User: The target is a DUF2914 domain-containing protein from Fodinibius.

Target sequence: MNIYKVSLLALFLFISGIAHAQNLEVEDIKLATAVEKHEAIGIDTTFTADVGTIYCYTIIKDATDSTQINHAWYYDGEEKARIPLTIAPSSRWRTWSSKSILPTWTGDWRVEVEDSKGNVIAEQSFTIHN

Starting binder: QKYYSKFSKAQIKKILGKLVKAFKNPDDKAQDKAVDKIAKTLPKKQAKMLKSEVKDLKKFIKKLSPKLSEKKITALLVALVLALFGDSYHGQ

Modelled complex:
């Protein structure tokens, strides 16, 4: 056995290790009527059509590298917003998006949290009624 | 920590002003023409959303009894413009 073969194997293993992607975990996802002092207020999954604005509040756990997520807002299965959010390395990163709500948008809603590769890593459904 | 919006406050105000002006004319076809003019100034996706949501809003208004005042119609146009162009976010 020669050193040349060992060096090629070590190089291959090193390159393979670089290909591993960060795994994000979502500790919490909530819908709310406000965010004050970095805290979600009026947390619920049911709202009236006159709510005005709904917040999606998320806590990202143990991010090891800077990355981006999206909050994708769906009404009756149709995308109404896709909001990019930057995540810094942190054991616990709080971030939120807001969606202004038309009074005609009664029915079933969903917010999905997508990682930078487009994988859905969390979701929360809610309803808006008259 | 930053707030992000795809459209500036100036752009939003301009779109709103044009929509309010358009809805002062009660003629459906004139309103649709004015909305089409506004849509031509927008990226394709936002243009399509504006036309669709204005159409739905007009249907919603027509079903209401009693008929809405100009002030209430303006409030609905504000809600529409904010819903389409006013989304934001905040990082930790």
């Amino acid at each position: 056995m020669n050193i040349y073969k060992v060096s090629l194997l070590a190089l291959f293993l090193f390159i393979s290790g670089i290909a591993h992607a960060q795994n994000l975990e979502v500790e919490d996802i909530k819908l709310a009527t406000a965010v004050e002092k970095h805290e979600a207020i009026g947390i619920d999954t049911t709202f009236t059509a006159d709510v005005g604005t709904i917040y999606c509040y998320t806590i990202i756990k143990d991010a090891t590298d800077s990355t981006q997520i999206n909050h994708a807002w769906y009404y009756d299965g149709e995308e109404k917003a896709r909001i990019p959010l930057t995540i810094a390395p942190s054991s616990r990163w709080r971030t939120w998006s807001s969606k202004s709500i038309l009074p005609t948008w009664t029915g079933d809603w969903r917010v999905e949290v997508e990682d930078s590769k487009g994988n859905v890593i969390a979701e929360q459904s809610f309803t808006i009624h008259n | 920590q930053k707030y992000y919006s795809k459209f500036s406050k100036a752009q939003i105000k301009k779109i709103l002003g044009k929509l309010v002006k358009a809805f002062k004319n009660p003629d459906d076809k004139a309103q649709d023409k004015a909305v089409d003019k506004i849509a031509k100034t927008l990226p394709k996706k936002q243009a399509k959303m504006l036309k669709s949501e204005v159409k739905d809003l007009k249907k919603f208004i027509k079903k209401l009894s009693p008929k809405l005042s100009e002030k209430k119609i303006t409030a609905l146009l504000v809600a529409l413009v904010l819903a389409l162009f006013g989304d934001s976010y905040h990082g930790q």

All structures and binding effects here are model predictions, and experiments could show something different.

For step 1, would you expect F60Q, A83L, S88R and Y89F to loosen the binder's hold?

Model: Yes, the predicted hold loosens greatly, and no reliable pose emerges. In the starting binder, F60 touches target T104, while A83 nestles against target S100, L102 and W105. Binder S88 hydrogen-bonds to target S98, and Y89 rests on target I83, L85 and S97. Leucine may crowd the space around A83, but any of the four changes could be responsible.

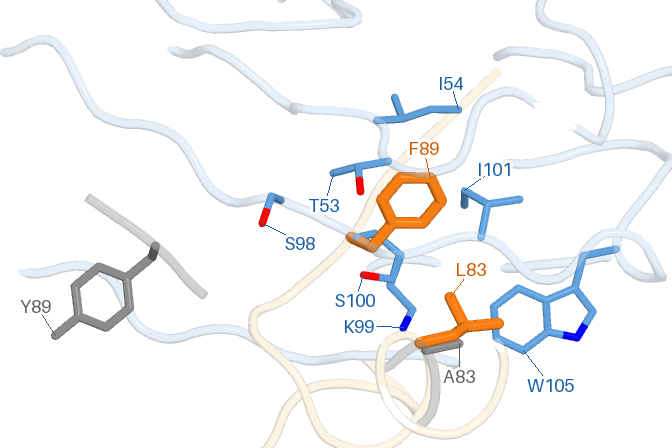
A83L and Y89F overlaid on the earlier pose near target S98 to I101 and W105, with old side chains gray, new ones orange and target residues blue. Throughout, dashed lines are the polar contacts of just the one model drawn; the discussion ignores those that don't recur across predictions.

User: Step 2: tighter or looser binding after F60Y?

Model: Neither, really, by prediction. On binder helix 3, tyrosine keeps the contact with target T104 and also reaches P103. The hydroxyl seems to fit without adding much, so the starting design remains the baseline.

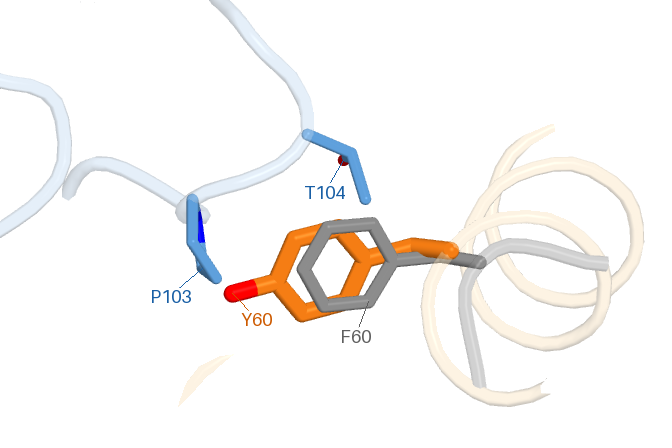
F60Y beside target P103 and T104.

User: Does step 3, L80V with Q92R, leave affinity intact?

Model: No, predicted affinity drops, and the binder's placement becomes uncertain. L80, on helix 4, lies against target L102, which the shorter valine might not reach. Q92 ends the binder's tail and pairs with target R94 through the backbone, something arginine could also do in principle. The two effects can't be separated.

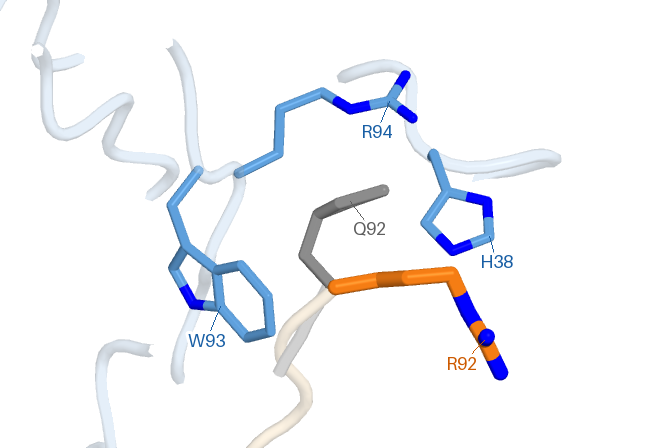
Q92R near target H38, W93 and R94.

User: I'm deciding whether to order H90A, step 4. Does it bind better or worse than the baseline?

Model: Neither, it's predicted to be about the same. Alanine keeps the backbone hydrogen bonds to target T95 and W96 and still touches W96. In this pose the histidine ring appears dispensable, though the baseline retains it.

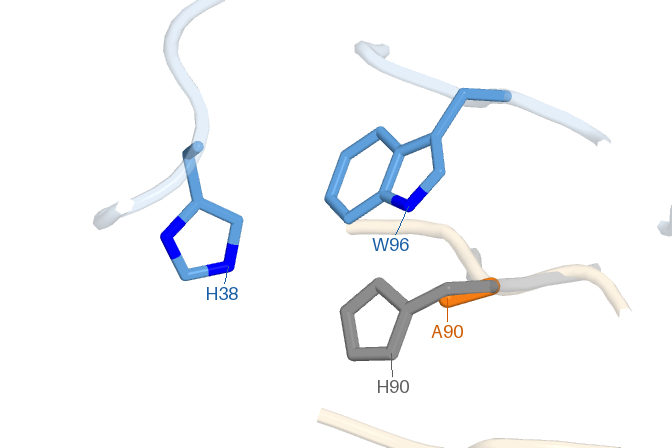
H90A near target H38 and W96.

User: In step 5, are E53L, D87E, S88D and Q92A tolerated without loss of affinity?

Model: No, much of the predicted affinity is lost, with no dependable pose. Binder E53 forms a salt bridge with target K80 and a hydrogen bond with W105, and a leucine side chain can make neither. The other changes may disturb the tail's bonds to target K99, S98 and R94, so the cause stays open.

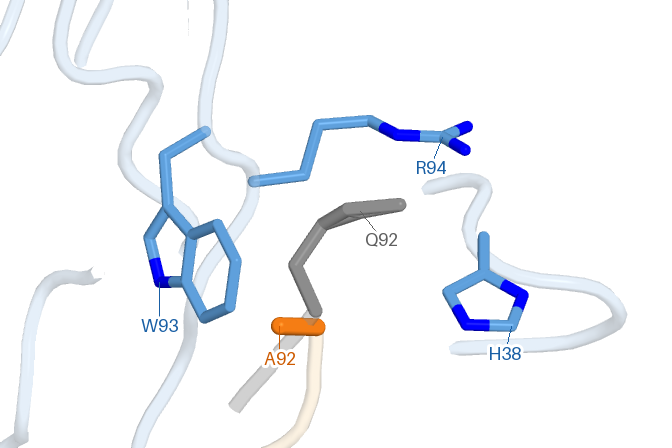
Q92A near target H38, W93 and R94.

User: Would you expect A83N, step 6, to loosen the hold?

Model: Yes, it loosens sharply in the prediction, and the complex has no settled arrangement. This time one change is responsible. Binder A83, on helix 4, hydrogen-bonds through its backbone to target K99 and fits against S100, L102 and W105. Asparagine is probably too large or too polar for that snug, partly hydrophobic spot.

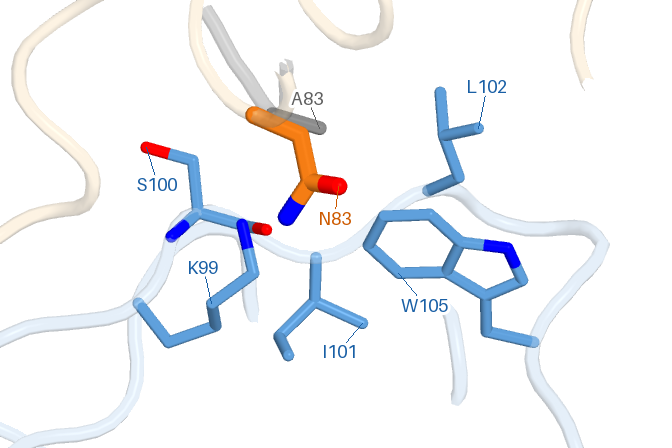
A83N overlaid on the earlier pose near target K99 to L102 and W105.

User: Step 7: tighter or looser after F60M?

Model: Neither, as modelled, so the baseline stands. Methionine touches target P103 and T104, where phenylalanine touches only T104. Since tyrosine also performs similarly, this patch seems to accept various large, mostly nonpolar side chains.

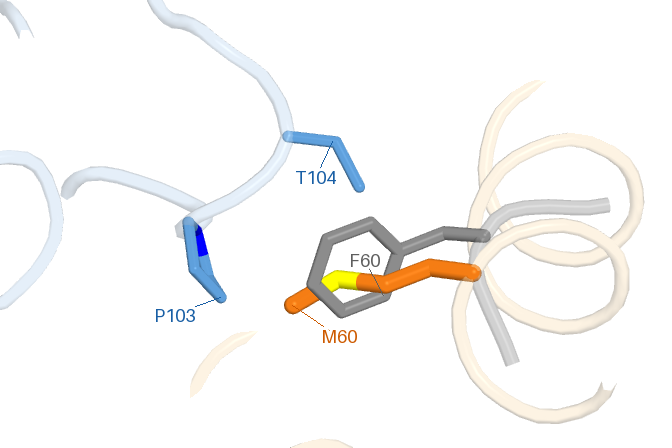
F60M beside target P103 and T104.

User: Does step 8, with E53M, L80R, D87E and Y89F, leave affinity intact?

Model: No, computed affinity drops steeply, and no trustworthy pose remains. Methionine gives up the charge that pairs binder E53 with target K80, and arginine brings a charge to the hydrophobic contact with target L102. Either could hurt, though the milder tail changes, near target K99 and I83, can't be cleared.

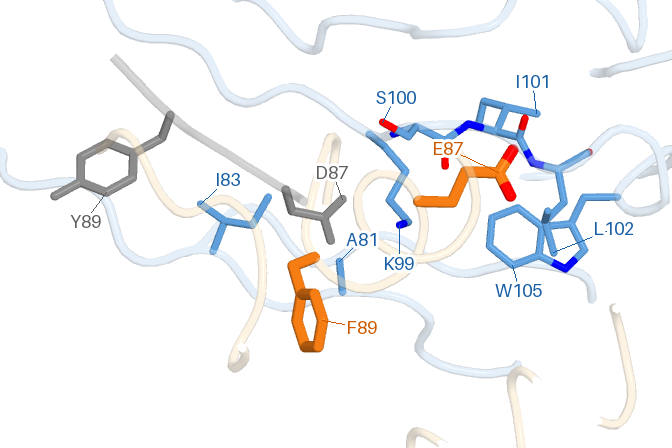
D87E and Y89F overlaid on the earlier pose near target I83, K99 to L102 and W105.

User: Does the step 9 variant, S88D with Y89P, bind better or worse than the baseline?

Model: Better; predicted binding improves, and this becomes the baseline. The pose shifts, with the tail sliding about one residue along the target strand. Binder P89 takes over the backbone pairing with target S98 from S88 and touches W96. Binder H90 inherits Y89's place against target I83, L85 and S97, giving up its bond to T95.

Binder D88 takes the salt bridge to target K99 from D87 and adds hydrogen bonds to S100. Aspartate suits those neighboring donors, and proline may stiffen the tail, but the credit belongs to the pair.

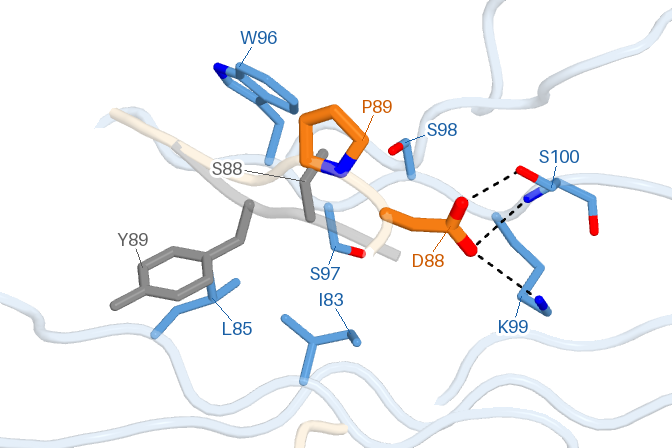
S88D and Y89P near target I83, L85 and W96 to S100.

User: In step 10, are M49E, E53D, F60Y and L76F tolerated without loss of affinity?

Model: Yes, predicted affinity even improves, and all four join the baseline. Binder D53 keeps the hydrogen bond to target W105 and touches L102, though E53's salt bridge to K80 isn't seen here. Binder E49 grazes that lysine, where methionine had no lasting contact. Y60 still covers target P103 and T104, and F76, like leucine, only brushes P103.

Elsewhere, binder K45 gains a hydrogen bond to the backbone of target E79, D56 meets target T104, and L84 meets target W105. The helices may sit better overall, but no single change can claim the gain.

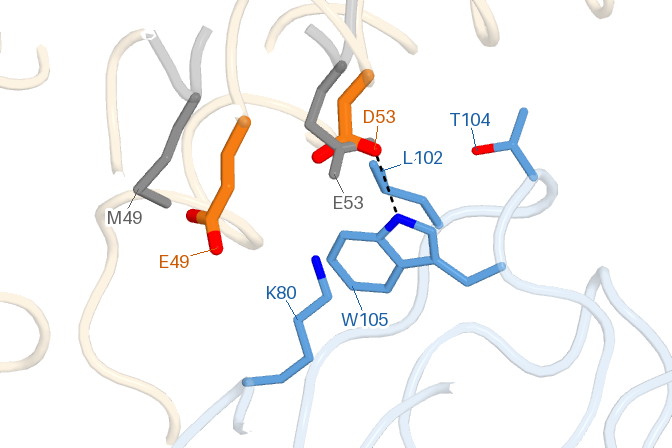
E53D and M49E near target K80, L102, T104 and W105.

User: Would you expect step 11, A83D with D88S, to loosen the hold?

Model: Yes, the modelled hold is far looser, and the pose is unresolved. Aspartate puts a charge into binder A83's close fit against target L102 and W105, where asparagine already fares badly. Serine at 88 can't form the salt bridge to target K99. Both plausibly contribute.

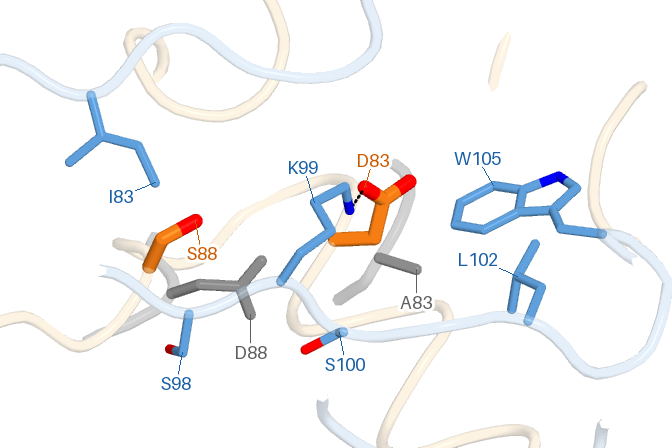
A83D and D88S near target I83, S98 to S100, L102 and W105.

User: Step 12: tighter or looser after Y4D?

Model: Much looser, by prediction. Y4, in the binder's N-terminal loop, lies against target A81 and R82, whereas aspartate finds no lasting partner. Binder K45 also loses its bond to target E79, and L84 leaves target W105. The broad ring may help seat the binder in a way that a small charged group can't.

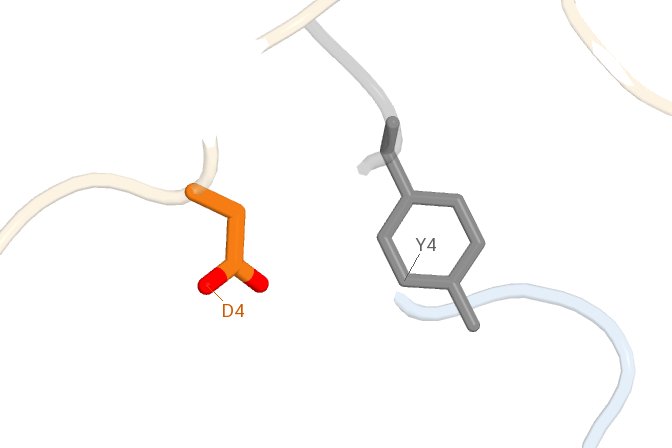
Y4D with the old binder overlaid on the new pose and no target residue close enough to draw.

User: Does H90A on the current baseline, step 13, leave affinity intact?

Model: No, predicted affinity drops. Since the tail's shift, binder H90 rests on target I83, L85 and S97, and alanine reaches only S97. The same change is neutral in step 4, probably because position 90 then relies on its backbone. Now its ring has a hydrophobic patch to cover.

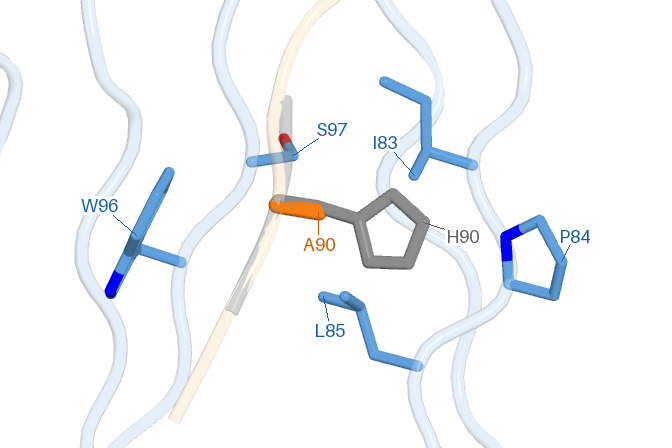
H90A near target I83 to L85, W96 and S97.

User: Would Q1N with P89Y, step 14, bind better or worse than the baseline?

Model: Worse; predicted binding falls a long way. Neither residue at binder position 1 holds a contact. Y89 keeps the contact with target W96 and the backbone pairing with S98, but loses another hydrogen bond to S98, and binder D88 lets go of target S100. Proline may hold its neighbor in place, although Q1N isn't ruled out.

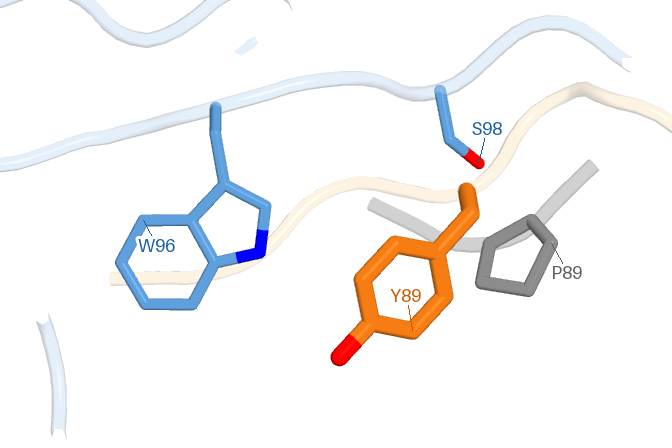
P89Y beside target W96 and S98.

User: In step 15, are E49Q and A79D tolerated without loss of affinity?

Model: No, some predicted affinity is lost. Binder Q49 skims target E79 as well as K80, and binder position 79 just grazes target L102 before and after. Removing a negative charge near lysine or adding one near leucine could be costly, but these faint contacts don't explain the drop.

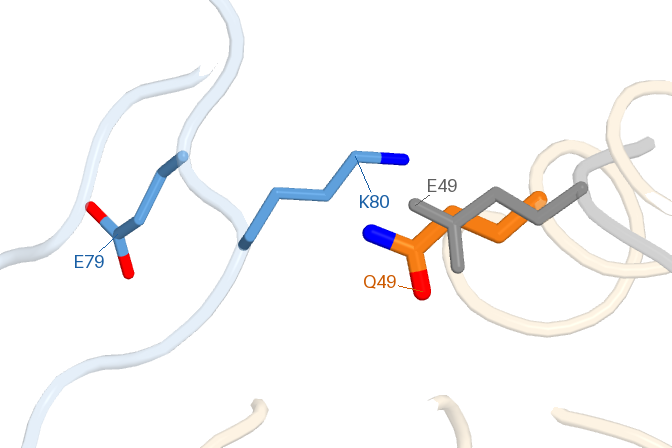
E49Q near target E79 and K80.

User: Would you expect step 16, with Y3R, K45R, L84W and P89E, to loosen the hold?

Model: Yes, the predicted loosening is large. The changes at binder positions 3, 45 and 84 lose, respectively, a light touch on target K80, the bond to E79 and the contact with W105. E89 keeps its backbone pairing with target S98 but loses the other hydrogen bond there. Binder D53 also leaves target W105, and D88 stops pressing against target K99, while L57 newly meets target P103. Bulky tryptophan may disrupt the fit around W105, though nothing isolates it.

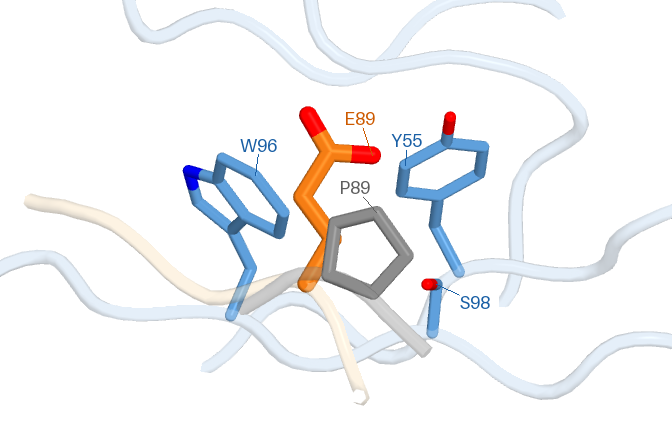
P89E near target Y55, W96 and S98.

User: Step 17: tighter or looser after S52K?

Model: Tighter in the prediction, so it joins the baseline. Neither serine nor lysine at this helix 3 position keeps a contact with the target, so contacts don't explain the gain. Lysine might steady the helix by pairing with the binder's own E49 or D56.

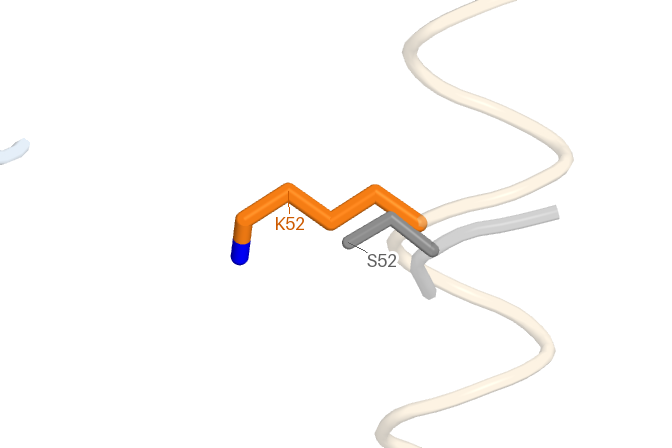
S52K, with no target residue close enough to draw.

User: Which design is best overall?

Model: The step 17 design, carrying M49E, S52K, E53D, F60Y, L76F, S88D and Y89P. It is predicted to bind far better than the start, with a confidently modelled interface.

Final binder: QKYYSKFSKAQIKKILGKLVKAFKNPDDKAQDKAVDKIAKTLPKKQAKELKKDVKDLKKYIKKLSPKLSEKKITAFLVALVLALFGDDPHGQ

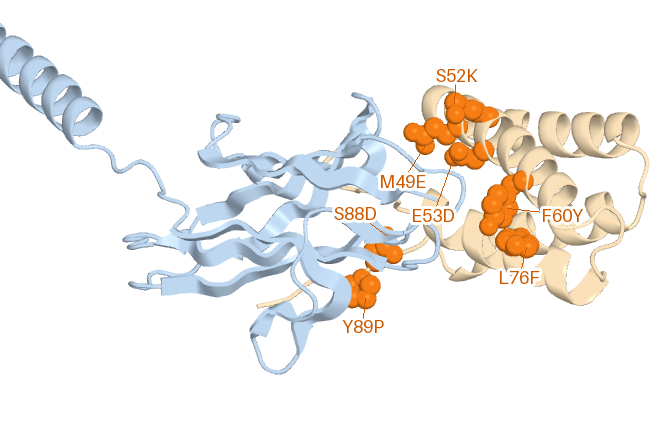
The final complex, with the target pale blue, the binder pale orange and side chains that differ from the start as orange spheres.

User: What does this target want from a binder?

Model: The predictions favor close packing on the target's L102 to W105 loop. That means a small alanine at binder position 83, with leucines at 80 and 84. An acid at binder position 53 bonds to target W105 and, in the final design, pairs with K80. Position 60 is more forgiving, accepting phenylalanine, tyrosine or methionine.

They also favor a tail running along the target's T95 to S100 stretch. Binder D88 engages target K99 and S100, P89 and G91 supply backbone hydrogen bonds, and the H90 ring covers target I83 and L85. Nearby, binder Y4 offers an aromatic face to target R82 to P84, and binder K45 bonds to target E79.

The clearest things to avoid are a larger polar residue at binder position 83, aspartate at 4, and trimming H90 once the tail has shifted. Replacing D88, P89 or the acid at 53 with a different kind of side chain also looks risky, though that evidence comes only from combined changes.